The target is an HTH-like (helix-turn-helix-like) domain-containing protein from Eubacteriales, and the sequence used may be just one domain of it.

Target sequence: MDGKTLAGILREKYQGASRNEAACQVHLFGIQYAEVLRECSWPLREIVKESGIGMGYLSEVNKGIKLARYVQLKEEIAPGDAPTQNGKL

Starting binder, a nanobody (VHH): QVQLQESGGGLVQAGGSLRLSCAVSGIIFSRRVMYWYRQAPGKQRELVAIIMTNNNTIYADSAKGRFTISRDNTKNTVYLQMDNLKPEDTAVYYCNADEDKEEYWGQGTQVTVSS

Computed backbone of the complex, before any changes:
């Protein structure tokens, strides 16, 4: 996945966050996309810069990526299907 | 050499189903995140679904609840089950993987959904 697409996903999660939930959504992005971010040719710094959410969040994305080895996101059941890990982009 | 080959596209009536397959060679398939994209005429290519190495999945809003991505590591194959197809799903569907920071793409398979 290219870095511009990842930056867009990060921006949408940040902008869609409830009041005082922005850092939480940034952490969830790092957890959910950790494997994708490792494969991306863009440095993580460039993804955060392109997202426009502010470079202060680079450390928060990194925290999410580190947590991905130790945590699992809650499952969301799609209509008529077996449970899946976090089902939204 | 990395190779990705999609199959299973075709013409289907609205409400119908198709199963796409992508055979992968030249990489350690079980260690790679696999992607499905699509491109409709006159539109930008868009992400449809992601499957991680641990079988975690992510879907675009347009695909959620209708499409299912899966993988078979014994066959080095990723699948896209598409149910309740709509004319808006008409596109060329591409399988994709990244390897060592490089992108690899299949040639695509055409899906056409008639009203």
């Amino acid at each position: 996945m290219d870095g511009k697409t990842l930056a867009g996903i990060l921006r949408e999660k940040y902008q869609g966050a409830s009041r005082n939930e922005a850092a939480c959504q940034v952490h969830l992005f790092g957890i959910q996309y950790a494997e994708v971010l490792r494969e991306c040719s863009w440095p993580l710094r460039e993804i955060v810069k392109e997202s426009g959410i502010g470079m202060g969040y680079l450390s928060e994305v990194n925290k999410g990526i580190k947590l991905a080895r130790y945590v699992q996101l809650k499952e969301e059941i799609a209509p008529g299907d077996a449970p899946t890990q976090n089902g939204k982009l | 050499q990395v190779q990705l080959q999609e199959s299973g596209g075709g013409l289907v009536q609205a409400g119908g189903s198709l199963r796409l397959s992508c055979a992968v060679s030249g990489i350690i398939f079980s260690r790679r995140v696999m992607y499905w994209y699509r491109q409709a005429p006159g539109k930008q290519r868009e992400l449809v679904a992601i499957i991680m190495t641990n079988n975690n999945t992510i879907y675009a809003d347009s695909a959620k609840g209708r499409f299912t991505i899966s993988r078979d590591n014994t066959k080095n194959t990723v699948y896209l089950q598409m149910d309740n197809l709509k004319p808006e799903d008409t596109a060329v569907y591409y399988c994709n993987a990244d390897e060592d920071k490089e992108e690899y793409w299949g040639q695509g398979t055409q899906v056409t959904v008639s009203s």

The site centres on a helical stretch of the target bearing Gln32, Tyr33, Glu35, Val36 and Glu39, together with loop residues Met1, Cys40 and Ser41. Residues are numbered sequentially along each chain, not by an antibody scheme. All structures and outcomes here are model predictions, untested by experiment. Each variant is built on, and compared with, the best design so far: the current lead.

## Variant 1: Asn96→Asp

The binder's Asn96, in CDR3, only grazes the target's Met1. Asn96→Asp versus the current lead in predicted binding: a large advantage to the lead. The model cannot place this variant reliably. A new negative charge may be unwelcome near an acidic site.

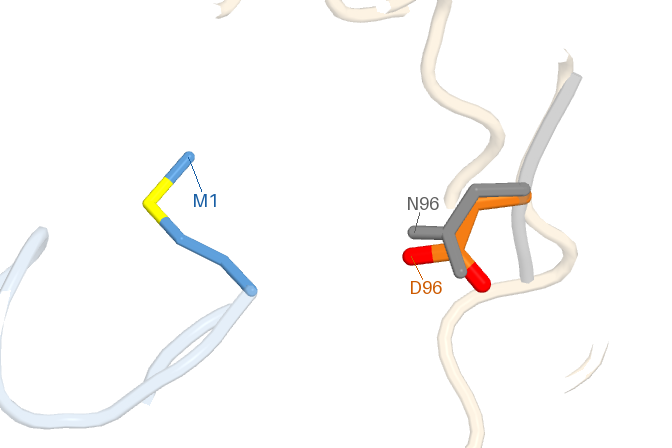
Asn96→Asp, overlaid on the earlier pose near Met1, with the old side chain gray, the new one orange and target residues blue. The close-ups each come from a single predicted structure, whose polar contacts are dashed; the text counts only contacts that most of the models share.

## Variant 2: Val33→Ala

Val33, in the binder's CDR1, rests against the target's Glu35 and Glu39, and its backbone hydrogen-bonds to Glu39. Carrying Val33→Ala, the binder is predicted to underperform the current lead badly. No dependable binding geometry emerges. Alanine retains the backbone group, so lost packing is the likelier cause.

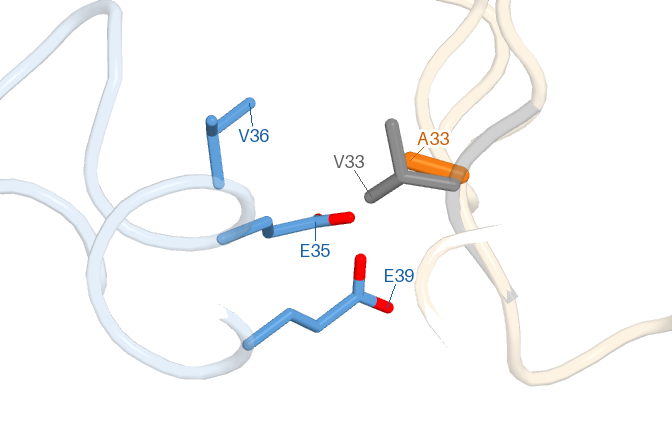
Val33→Ala, overlaid on the earlier pose beside the target's Glu35, Val36 and Glu39.

## Variant 3: Met52→Ser

The binder's Met52, in CDR2, lies against the target's Glu35 and Val36. With Met52→Ser, predicted binding is greatly impaired relative to the current lead. The arrangement of the complex becomes uncertain. Small, polar serine probably leaves this patch of helix uncovered.

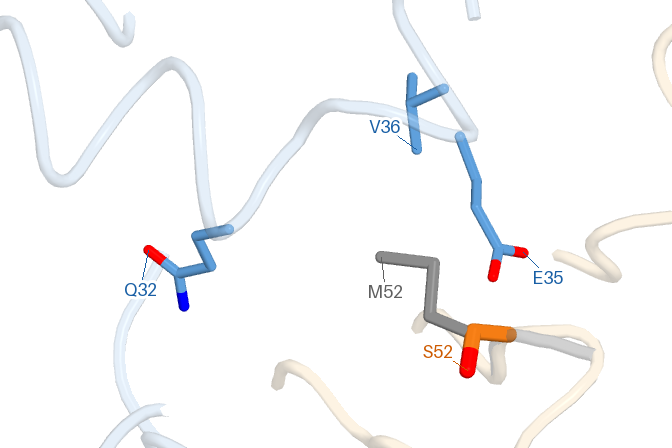
Met52→Ser, overlaid on the earlier pose near the target's Gln32, Glu35 and Val36.

## Variant 4: Ile58→Arg

Ile58, in the binder's CDR2, leans on the target's Gln32 and Tyr33. In modelled binding, the Ile58→Arg variant is much weaker. It has no trustworthy placement. A long, charged side chain is presumably a poor substitute for compact hydrocarbon beside an aromatic ring.

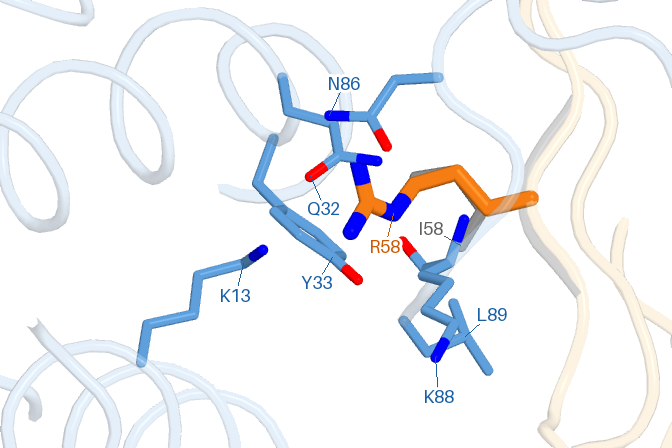
Ile58→Arg, overlaid on the earlier pose near the target's Gln32, Tyr33 and Leu89.

## Variant 5: Thr53→Asn

The binder's Thr53, in CDR2, nestles against the target's Glu35, hydrogen-bonding through both backbone and side chain. Given Thr53→Asn, the binder is expected to bind far less readily. The model settles on no clear complex. Asparagine can donate hydrogen bonds too, but probably not with the geometry of threonine's hydroxyl.

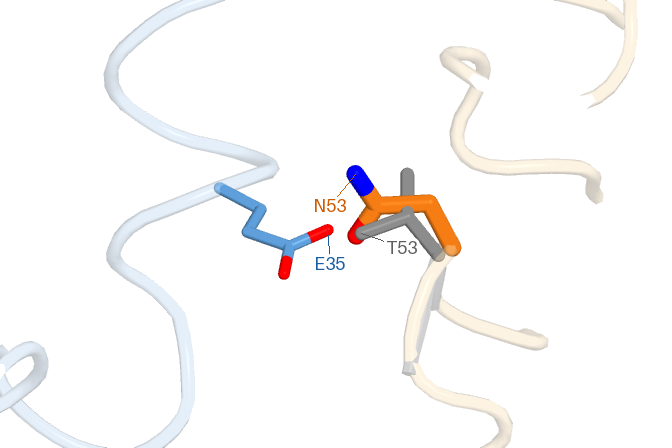
Thr53→Asn, overlaid on the earlier pose at the target's Glu35.

## Variant 6: Asn54→Glu

Next along CDR2, the binder's Asn54 just brushes the target's Glu35. The predicted effect of Asn54→Glu on affinity is strongly detrimental. The variant cannot be positioned with confidence. Charge repulsion could contribute, but the loop may simply need asparagine's size or shape.

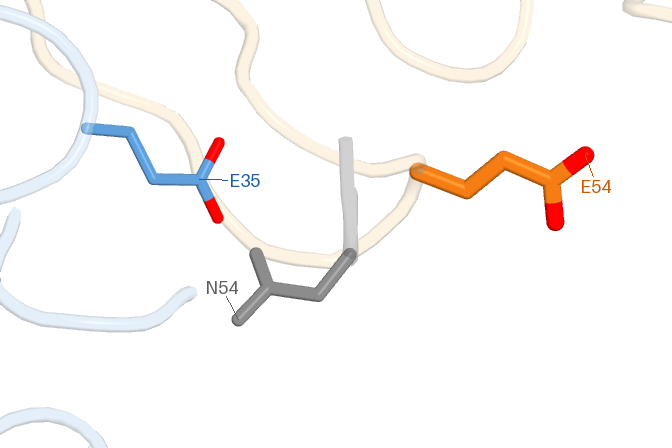
Asn54→Glu, overlaid on the earlier pose near the target's Glu35.

## Variant 7: Lys101→Thr

Lys101, in the binder's CDR3, hydrogen-bonds to the backbone of the target's Cys40 and touches Ser41. Lys101→Thr versus the current lead: a wide predicted advantage to the lead. The binding mode is left unresolved. Threonine likely lacks the reach and positive charge to engage backbone carbonyls at the helix's end.

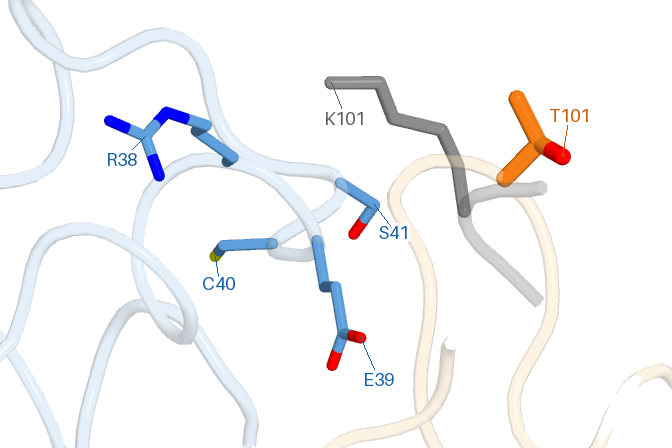
Lys101→Thr, overlaid on the earlier pose near the target's Arg38, Glu39, Cys40 and Ser41.

## Variant 8: Asn54→His

Here an imidazole ring replaces the binder's Asn54, on the fringe of the target's Glu35. With Asn54→His, the binder falls far short of the current lead in computed binding. No convincing complex forms in the model. Histidine is not acidic, so repulsion cannot be the whole story at this position.

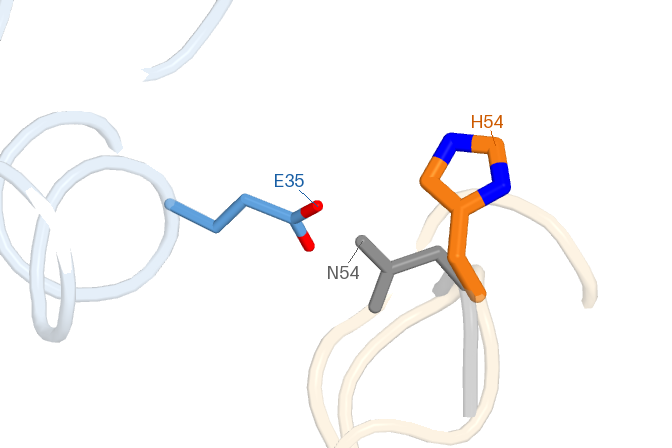
Asn54→His, overlaid on the earlier pose near the target's Glu35.

## Variant 9: Lys101→Leu

Leucine now replaces the binder's Lys101, which reaches the target's Cys40 backbone and Ser41. Carrying Lys101→Leu, the binder is severely impaired in predicted binding. Its position on the target is uncertain. Leucine supplies hydrocarbon but no amino group, which suggests that lysine's tip matters.

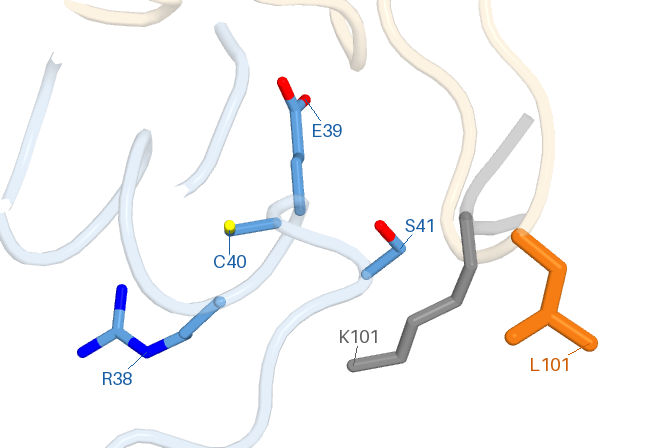
Lys101→Leu, overlaid on the earlier pose near the target's Arg38, Glu39, Cys40 and Ser41.

## Variant 10: Asn56→Ser

The binder's Asn56, in CDR2, makes no lasting contact with the target. In predicted binding, the Asn56→Ser variant is essentially unchanged. Serine also stays clear of the target, which probably explains the tie. The mutation is not carried forward.

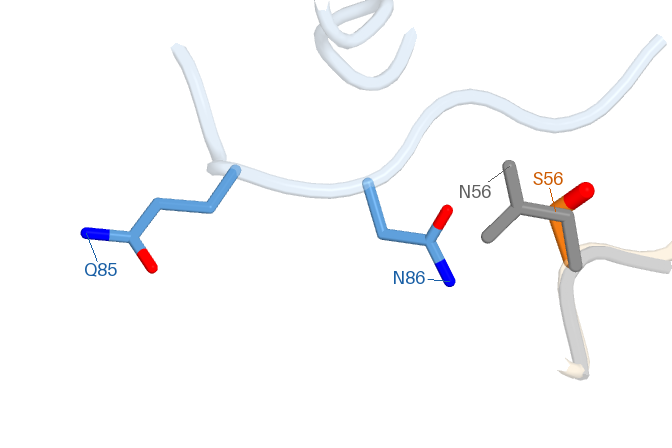
Asn56→Ser, with the target's Gln85 and Asn86.

## Variant 11: Asn54→Lys

This mutation puts a positive charge at the binder's Asn54, which lightly touches the target's Glu35. With Asn54→Lys, the binder is predicted to engage the target much less readily. Again no reliable placement results. Acidic, aromatic and basic replacements all fare poorly. Such slight contact does not explain this, though a role for asparagine in shaping the loop might.

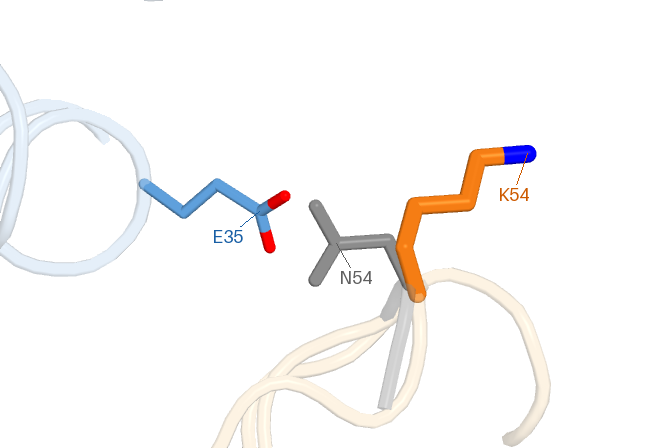
Asn54→Lys, overlaid on the earlier pose near the target's Glu35.

## Variant 12: Asp98→Asn

Asp98, in the binder's CDR3, hydrogen-bonds to the backbone of the target's Met1 and sits close to the like-charged Glu39. The predicted effect of Asp98→Asn on affinity is strongly beneficial, and this variant becomes the current lead.

Asn98 rests against Glu39. The binder's Glu103 also gains a hydrogen bond to the Met1 backbone, although it comes near the target's acidic Asp2. Asparagine keeps aspartate's shape without its charge, so relief of repulsion from Glu39 is the likely reason.

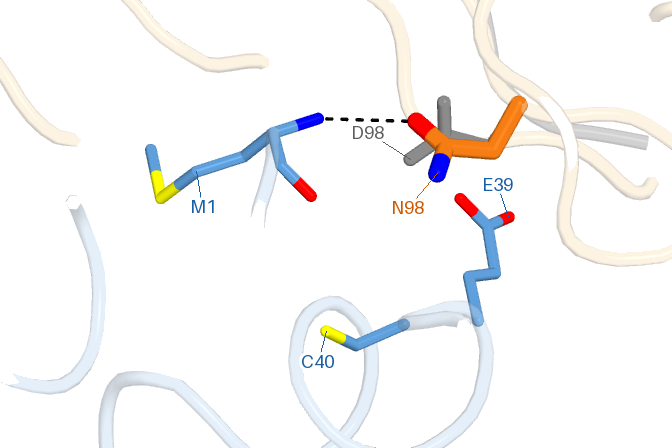
Asp98→Asn, with the target's Met1, Glu39 and Cys40.

## Variant 13: Met52→Tyr

In the new lead, the binder's Met52 still covers the target's Glu35 and Val36. Met52→Tyr versus the current lead: a large predicted advantage to the lead. The model finds no secure fit. A rigid ring may be too bulky where serine was apparently too small.

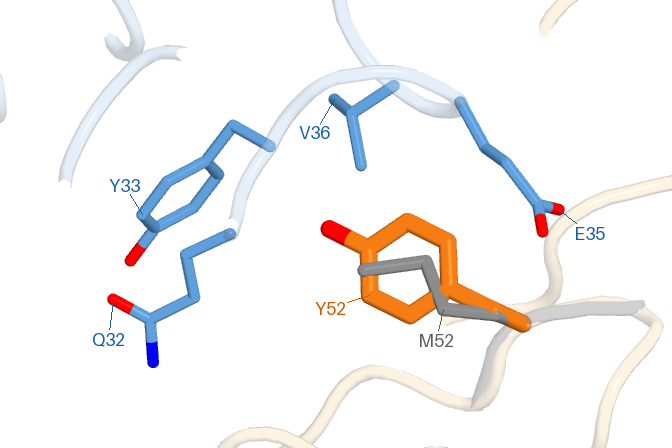
Met52→Tyr, overlaid on the earlier pose near the target's Gln32, Tyr33, Glu35 and Val36.

## Variant 14: Ile50→Thr

Ile50, in the binder's CDR2, presses against the target's Met1 and Val36. Carrying Ile50→Thr, the binder is predicted to underperform the current lead. Thr50 only skims both residues. Being shorter and more polar, it probably fills this hydrophobic space less well.

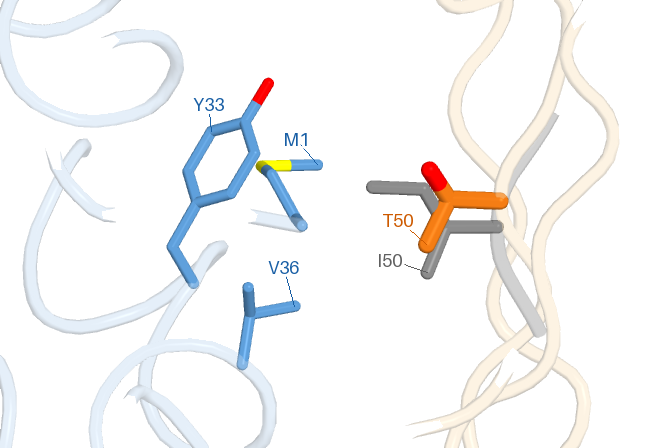
Ile50→Thr, with the target's Met1, Tyr33 and Val36.

## Variant 15: Met52→Leu

Leucine now replaces the binder's Met52, against the target's Glu35 and Val36. With Met52→Leu, predicted binding is improved, and this variant, which retains Asn98, becomes the current lead.

Leu52 keeps the Glu35 contact, but neither it nor the binder's Ile50 now packs against Val36. Meanwhile, the binder's Asn96 gains a hydrogen bond to the target's Met1 backbone. Leucine is close to methionine in size but less flexible, and may seat the binder better, though the contacts alone do not settle why.

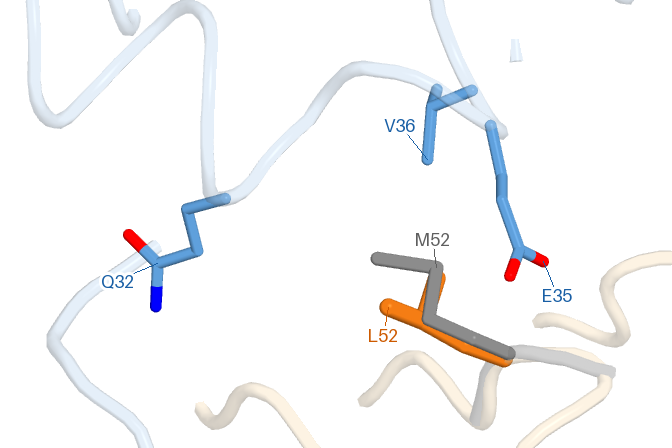
Met52→Leu, with the target's Gln32, Glu35 and Val36.

## Variant 16: Glu103→Tyr

Glu103, in the binder's CDR3, hydrogen-bonds to the target's Met1 backbone and touches Met1 and Asp2, despite sharing Asp2's charge. In modelled binding, the Glu103→Tyr variant is impaired.

Tyr103 keeps these contacts without the repulsion, and the binder's Ile50 regains the target's Val36, but Asn96 loses its hydrogen bond to Met1. The ring may disturb the polar network around Met1 enough to outweigh the removal of a like charge.

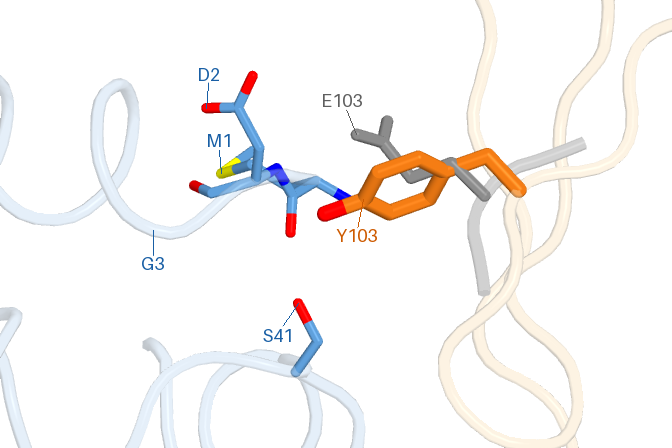
Glu103→Tyr, with the target's Met1, Asp2, Gly3 and Ser41.

## Variant 17: Tyr35→Arg

Tyr35, in the binder's CDR1, lies against the target's Met1 and Val36. Given Tyr35→Arg, the binder is expected to bind far less readily. Arg35 still touches Met1 and forms a salt bridge with the target's Glu39, but the Val36 contact is gone, as is the binder's Glu103 packing against Asp2. The salt bridge apparently cannot replace an aromatic ring on this hydrophobic patch.

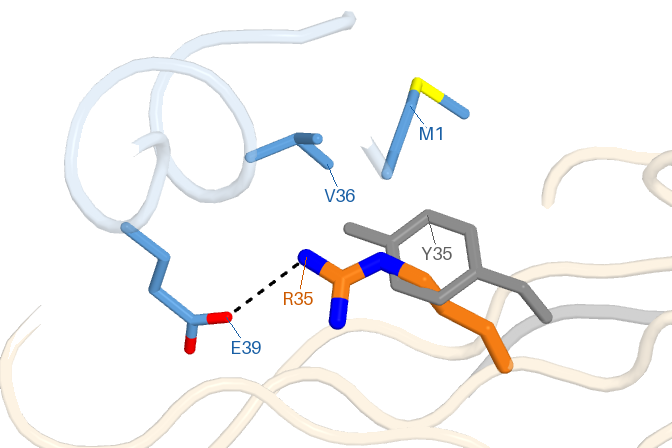
Tyr35→Arg, with the target's Met1, Val36 and Glu39.

## The final design

The best design overall carries Met52→Leu/Asp98→Asn. It is predicted to bind far better than the start, with a confidently modelled interface.

Final sequence: QVQLQESGGGLVQAGGSLRLSCAVSGIIFSRRVMYWYRQAPGKQRELVAIILTNNNTIYADSAKGRFTISRDNTKNTVYLQMDNLKPEDTAVYYCNANEDKEEYWGQGTQVTVSS

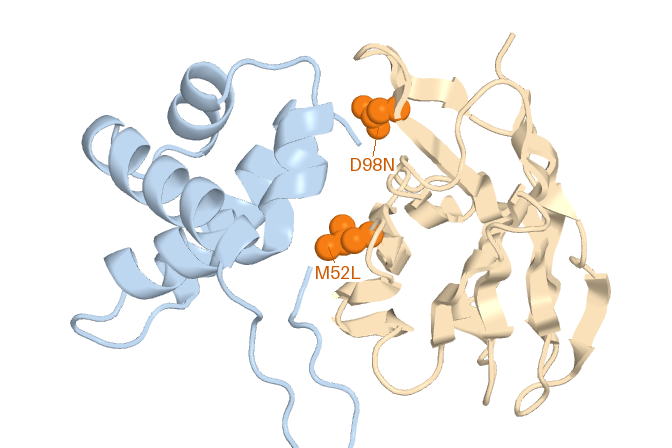
The whole final complex, with the target pale blue, the binder pale orange and the mutated side chains, Leu52 and Asn98, as orange spheres.

## What this target wants

The predictions favor hydrophobic side chains of the right size: the binder's Tyr35 against the target's Met1 and Val36, Ile50 against Met1, Tyr33 and Leu89, and Ile58 against Gln32, Tyr33 and Leu89. Along the helix, they favor valine at binder position 33 and a medium-sized aliphatic residue at 52, with leucine the best of those tried.

Polar contacts complete the modelled interface. The binder's Thr53 holds the target's Glu35, and Lys101 reaches the backbone of Arg38 and Cys40. The binder's Asn96, Asn98 and Glu103 all hydrogen-bond to the target's Met1 backbone. Asn54 is best retained despite its slight contact, while position 56 tolerates serine.

The predictions disfavor acidic side chains at binder positions 96 and 98, smaller ones at 33, 50 and 52, tyrosine at 52 or 103, and replacing Thr53 or Lys101. Although the site is acidic, added positive charge at 35, 54 or 58 also lowers predicted binding. The largest predicted gain comes from removing the binder's negative charge beside the target's Glu39 while preserving the side chain's shape.